# A nanobody against solanesyl diphosphate synthase

The target is solanesyl diphosphate synthase from Oscillatoriales, possibly a single domain of it.

Target sequence: MSAELAEDLYKYGRNIGLAFQIVDDILDFTGSTESLGKPAASDLKSGNLTAPTLFALAEKPFLETLIDREFAQDGDLEQAIALIQESSGIEKSRELAIHHAQVAVEHIKQLPPSESRQALVELGDYVVSRIY

Starting nanobody, numbered sequentially along the chain: QVQLQESGGGLVQPGGSLRLSCAASGTTSGLNNMGWYRQAPGKERELVASIILGEVLTYAESVEGRFTISRDNVKNTLYLQMNSLKPEDTAMYYCRDFLSGSWGQGTQVTVSS

This is the structural model for those sequences.
Amino acid sequence: MSAELAEDLYKYGRNIGLAFQIVDDILDFTGSTESLGKPAASDLKSGNLTAPTLFALAEKPFLETLIDREFAQDGDLEQAIALIQESSGIEKSRELAIHHAQVAVEHIKQLPPSESRQALVELGDYVVSRIY
Amino acid sequence: QVQLQESGGGLVQPGGSLRLSCAASGTTSGLNNMGWYRQAPGKERELVASIILGEVLTYAESVEGRFTISRDNVKNTLYLQMNSLKPEDTAMYYCRDFLSGSWGQGTQVTVSS
């Protein structure tokens, strides 16, 4: 295997992994089939700031207040989720996940055609399909 | 404890340039989630530019094409390059670390003939 192809495989793995991470972050706020479409907000509850929240913080200053007081007031968590959903945070996160999946597929397409290559291309489509 | 200190402000003529610096200490990340805000007299603080997740750069519409946010992870410093400055850019400029919620003390930029 050439050094160029090995680098393409590495970049596929890195980019597909980032896409998976961002998709999981999005589903924490929008809901998934497993959660029956209800947001779990598990990361927010545990104080872990992920992509949708980070983008939202740049737009929604009151979100910082809710996080800083650890949702101590009735309705704080629900309000924080609403602020994130009102922001562009989820859409910007979706765009970033799609970008990384596309970059991953571009790298794997440098390999010779094979059934394995096709499966890795299809994995890129699958990763982003979970957020539509 | 994240501590942020801005510098590089000053008096400049319209059309001029300044580069603001934000020295960070105590951070546990490589300045991946940072922003520059400004507050003009009598106005609310507004986001001017940001870096999100070390990759996504955002700019307020009023400064797009004129301001550039960047960082130097070796020096642990965030930058704001401000070109083609206008009188309406006059404000106190602050850097912010989104993850810690920390703010700097601010540096004044005054654009006047």

All structures and changes in binding described here are computed, and none has been confirmed by measurement.

## The loops facing target E64 and L54

The first variant carries R96E in CDR3, where the binder's arginine packs against target E64 and forms a salt bridge with it. With this swap, the nanobody is predicted to be a much weaker binder than the starting design, which remains the incumbent. No reliable pose emerges. Charge reversal is the likely cause, since it replaces an attractive pair with two carboxylates that repel.

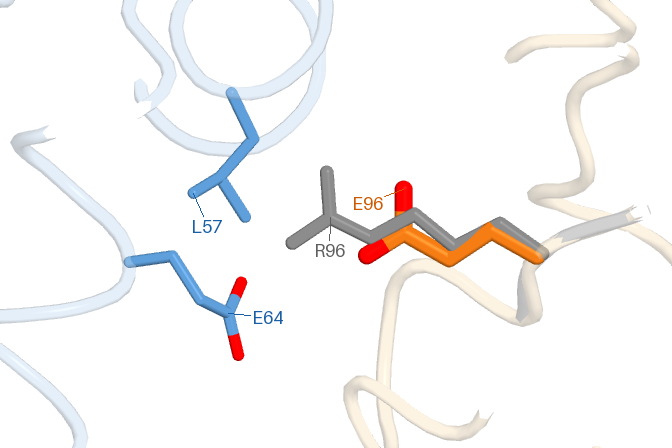
R96E overlaid on the earlier pose near target L57 and E64, with the old side chain gray, the new one orange and target residues blue. The close-ups each come from a single predicted structure, whose polar contacts are dashed; the description keeps to bonds found in a majority of the models.

In CDR1, N33E replaces an asparagine that only grazes target L54. Predicted binding is lower, and the variant's placement is uncertain. A carboxylate beside a leucine may give up water without finding a polar partner.

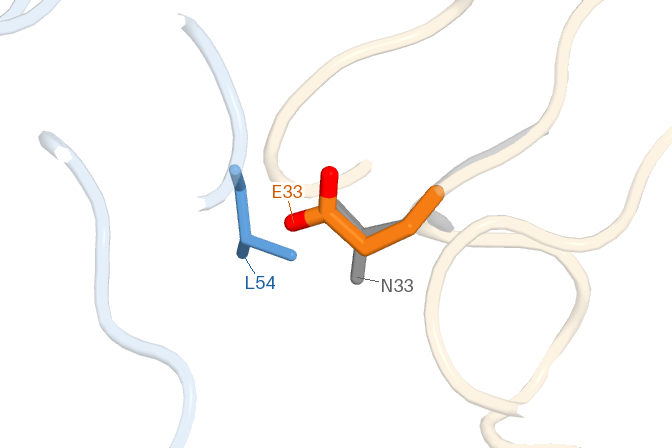
N33E overlaid on the earlier pose beside target L54.

L53F alters a CDR2 leucine that lightly brushes target A51, L54 and L96. The variant is expected to associate more readily and becomes the incumbent. The phenylalanine packs against target I22, A51 and L96, while binder T58 gains contact with target A58. The larger ring probably fills nonpolar space that leucine left open.

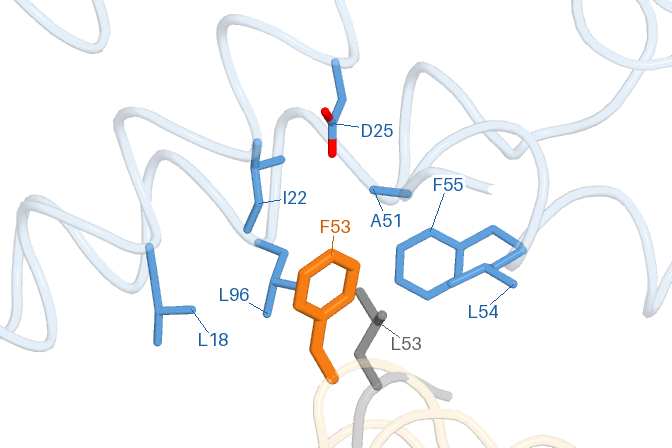
L53F among target L18, I22, D25, A51, L54, F55 and L96.

On this background, R96V exchanges the arginine paired with target E64 for a small, branched side chain. The prediction is a far worse binder, with no dependable pose. Valine introduces no repulsion, so simply losing the long, positive side chain appears costly.

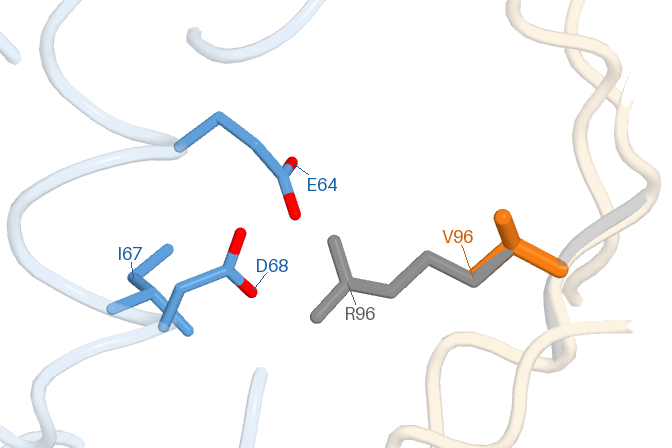
R96V overlaid on the earlier pose near target E64, I67 and D68.

## CDR2 and the helical surface

V56I adds one methylene to a binder valine that rests on target F55 and L96. The nanobody's modelled grip loosens sharply, and its position becomes uncertain. Both side chains are hydrophobic and β-branched, which suggests that this spot has little room to spare.

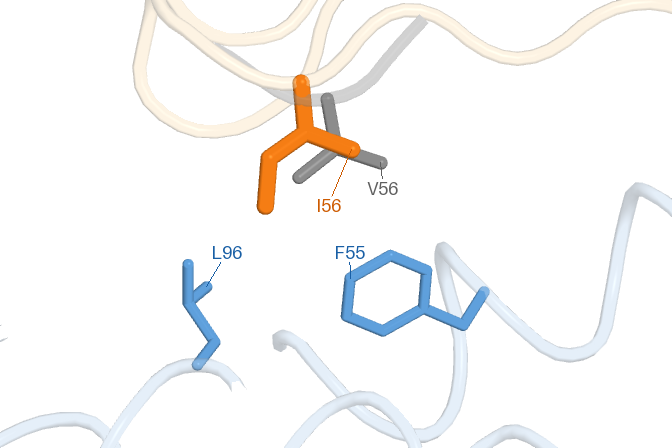
V56I beside target F55 and L96.

Next door, binder E55 forms a hydrogen bond with target H100. Carrying E55M, the nanobody is predicted to bind far more weakly than the incumbent. It has no well-defined pose. Methionine offers similar reach, but its sulfur is probably a poor substitute for a carboxylate as a hydrogen-bond acceptor.

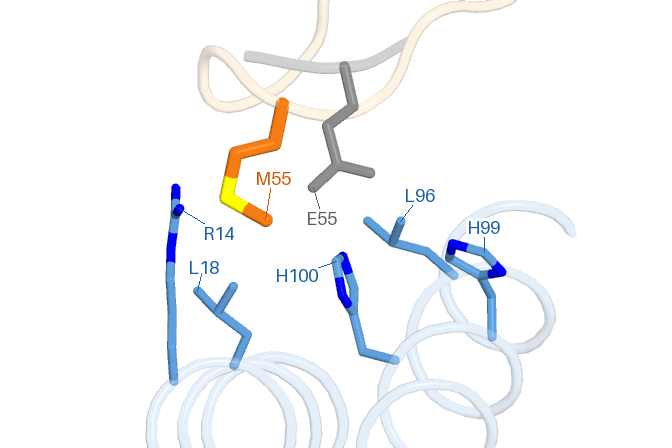
E55M near target R14, L18, L96, H99 and H100.

F53K puts lysine in place of the ring that lies against target I22, A51 and L96. Computed binding is much lower, and the variant cannot be placed reliably. Burying a charged amino group among these nonpolar residues would be expensive, which may explain the loss.

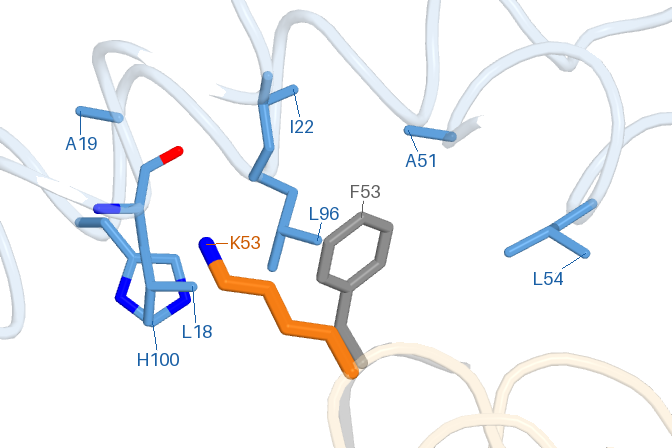
F53K overlaid on the earlier pose among target L18, A19, I22, A51, L54, L96 and H100.

## Contacts with target L54, E64 and A58

In the incumbent, binder N33 packs against target L54, and N33Y enlarges it to an aromatic residue. This variant is expected to associate far less readily. Its pose is unresolved, but crowding is a plausible cause. Glutamate and tyrosine differ greatly in chemistry, yet both are larger than asparagine.

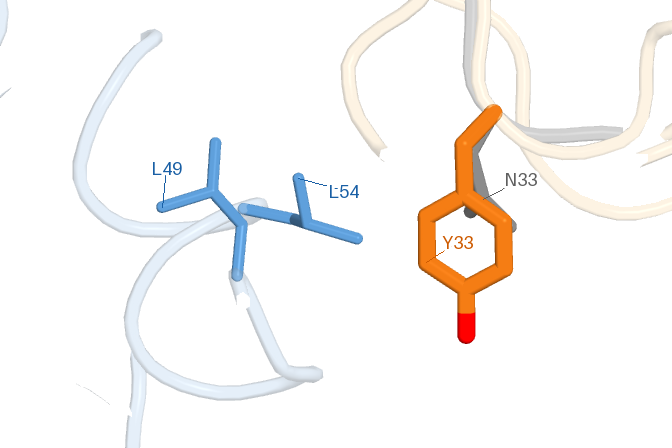
N33Y overlaid on the earlier pose near target L49 and L54.

R96Y substitutes tyrosine for the binder arginine that bridges to target E64. The result is a much worse predicted binder, without a trustworthy pose. Tyrosine is large and can donate a hydrogen bond, but these properties apparently cannot replace a positive charge.

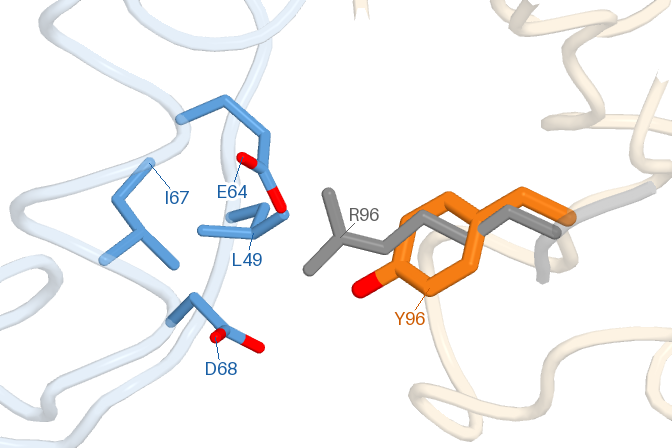
R96Y near target L49, E64, I67 and D68.

The binder's CDR2 threonine at position 58 sits against target A58, and T58A trims away its hydroxyl and methyl groups. The modelled grip loosens, and the variant's orientation is left in doubt. With only an alanine opposite, the binder may need threonine's extra volume to close the gap.

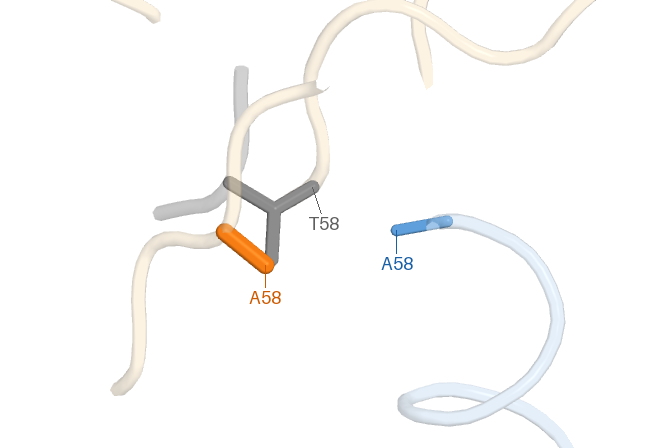
Binder swap T58A opposite target A58.

## CDR2 from target I22 to H100

F53I keeps a hydrophobic residue in the binder's contact with target I22, A51 and L96, but removes the ring. Carrying it, the nanobody is predicted to be weaker than the incumbent. Isoleucine retains target I22 and A51 but no longer packs on L96.

Other contacts shift too. Binder I52 gains target A51, binder E55 forms a salt bridge with target R14, and binder F98 reaches target L49. Meanwhile, binder L47 loses target L57, and binder T58 loses target A58. The gains apparently do not compensate, and like the original leucine, isoleucine seems too small for the site.

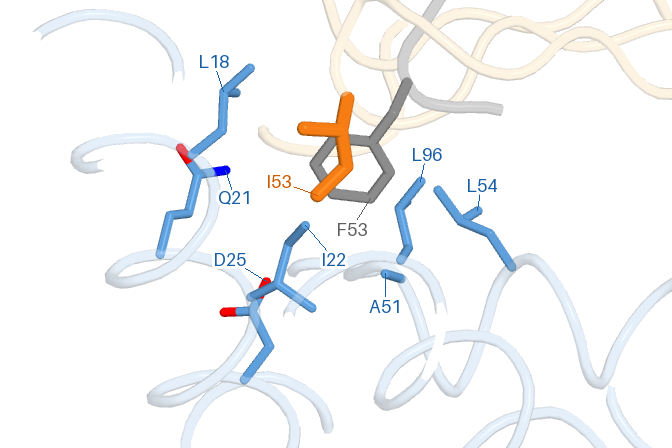
F53I among target L18, Q21, I22, D25, A51, L54 and L96.

E55I replaces the binder's hydrogen-bond partner for target H100 with a branched hydrocarbon. Predicted binding is far lower, and no convincing pose is found. Isoleucine's side chain cannot form that bond, so this again points to a need for polarity.

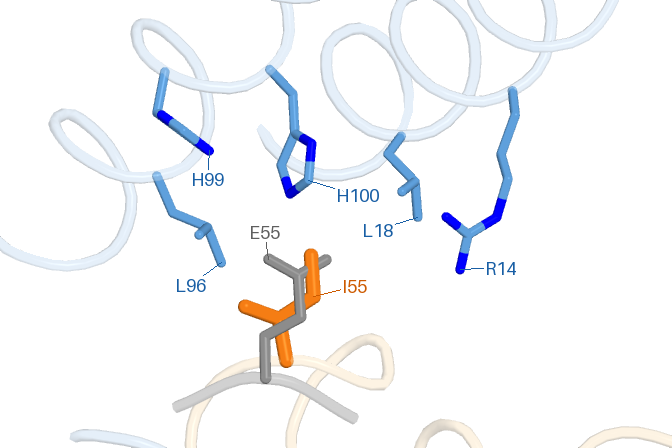
E55I near target R14, L18, L96, H99 and H100.

With E55F, an aromatic ring takes the place of the same glutamate opposite target H100. The variant is expected to associate much less readily, and its placement is unclear. A ring can in principle stack with histidine, but here that seems no substitute for the hydrogen bond.

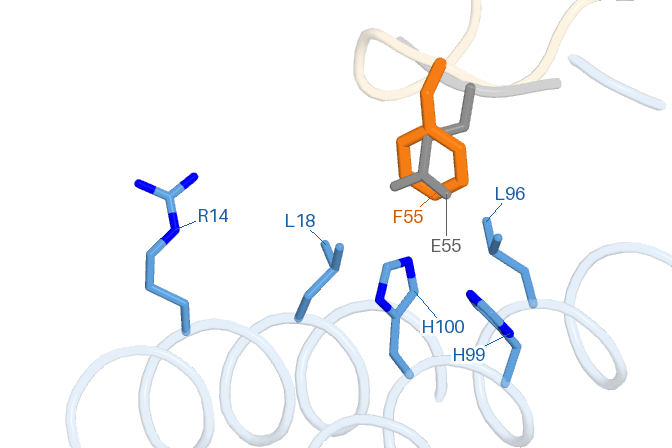
E55F near target R14, L18, L96, H99 and H100.

Binder I52 packs against target L54 and F55, and I52D makes it short and acidic. The calculation gives a far worse binder with no settled pose. Aspartate probably pays twice, by removing hydrophobic surface and by bringing a charge against nonpolar side chains.

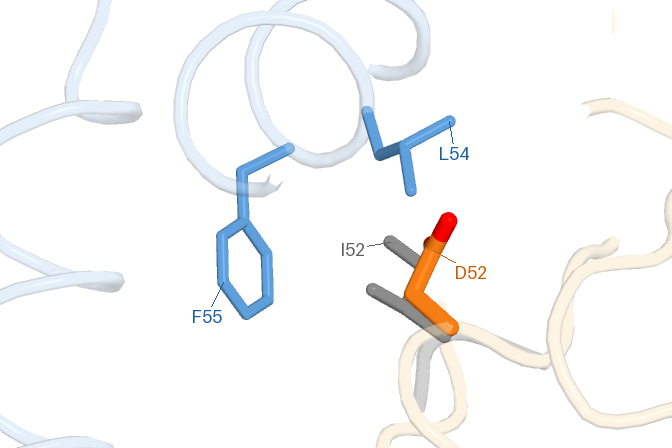
I52D overlaid on the earlier pose beside target L54 and F55.

F53H offers target I22, A51 and L96 an imidazole in place of the binder's phenyl ring. The predicted grip loosens greatly, and the pose is uncertain. Histidine is aromatic but smaller and more polar, so the site appears to favor hydrophobic bulk over aromaticity alone.

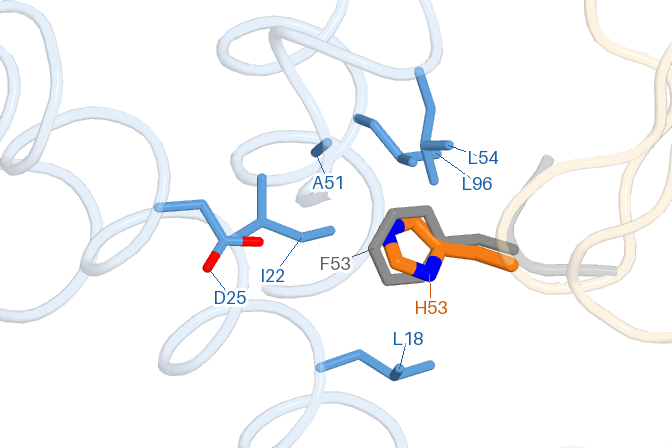
F53H overlaid on the earlier pose among target L18, I22, D25, A51, L54 and L96.

E55N shortens and neutralizes the binder residue bonded to target H100, while keeping it polar. With this swap, the nanobody is predicted to bind more weakly, though the drop is smaller than with the three hydrophobic replacements. Asparagine only skims target L96 and H100, and the hydrogen bond is gone. Polarity seems to help, but glutamate's length or charge probably matters too.

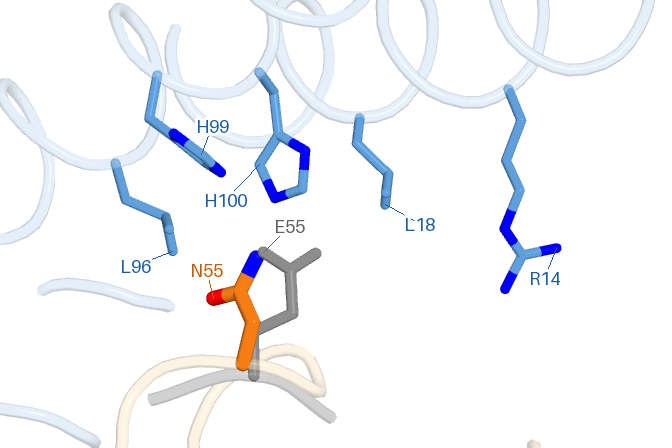
E55N near target R14, L18, L96, H99 and H100.

## CDR3 from target E64 to L57

The incumbent still differs from the start only by L53F. R96K changes the binder residue that forms the salt bridge with target E64, while preserving its charge. Predicted binding is higher, and this variant becomes the incumbent. Lysine keeps the bridge, consistent with a need for positive charge here. The contacts do not explain why it surpasses arginine.

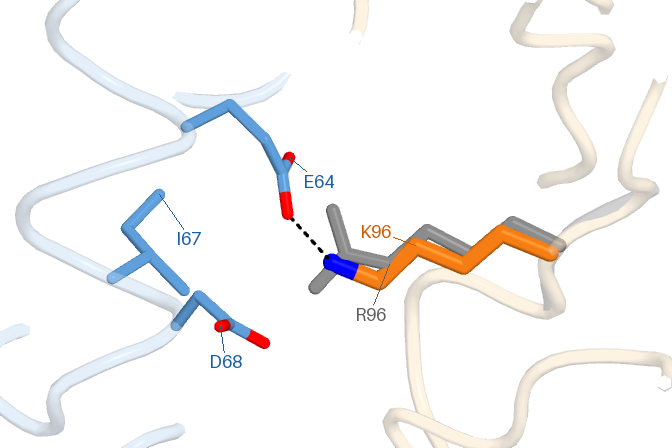
R96K near target E64, I67 and D68.

F98W enlarges a CDR3 ring that packs against target L54 and L57. The variant is expected to associate far more readily than the incumbent and replaces it. Tryptophan lies on the same two leucines. Elsewhere, binder F53 gains target L18, while binder Y37 loses a hydrogen bond to target E64. The broader indole probably covers the leucines more fully, and a small shift in the binder's seating may also contribute.

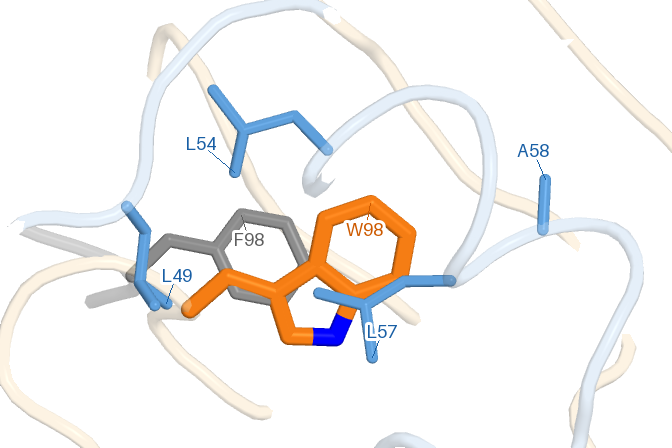
F98W among target L49, L54, L57 and A58.

## What the target asks of a binder

The best design overall combines L53F, R96K and F98W. It has a confidently modelled interface and is predicted to bind far better than the starting nanobody.

Final sequence: QVQLQESGGGLVQPGGSLRLSCAASGTTSGLNNMGWYRQAPGKERELVASIIFGEVLTYAESVEGRFTISRDNVKNTLYLQMNSLKPEDTAMYYCKDWLSGSWGQGTQVTVSS

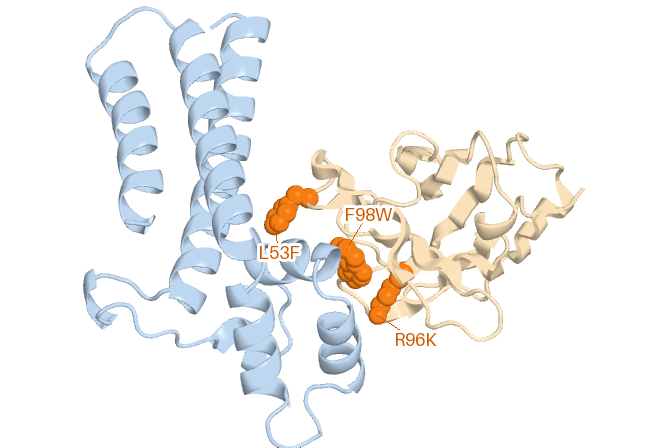
The final complex, with the target pale blue, the binder pale orange and side chains that differ from the start as orange spheres.

The predictions favor a closely fitted hydrophobic core built on two large rings. Binder F53 packs against target L18, I22, A51, L54, F55 and L96, and binder W98 covers target L54 and L57. Binder I52 adds nonpolar contact with target L54 and F55. Binder L47, L99 and W103 also pack against the target, but their preferences are untested.

Two polar anchors accompany this core. Binder position 96 favors a positive charge, preferably lysine, which in the final model bridges to both target E64 and D68. Binder position 55 favors glutamate, which hydrogen-bonds to target H100.

On the binder, the predictions argue against charge at position 52, smaller or polar residues at 53, hydrophobic residues at 55, and neutral or acidic residues at 96. Size also needs judging site by site, since the models favor keeping N33 and V56 compact and leaving T58 untrimmed.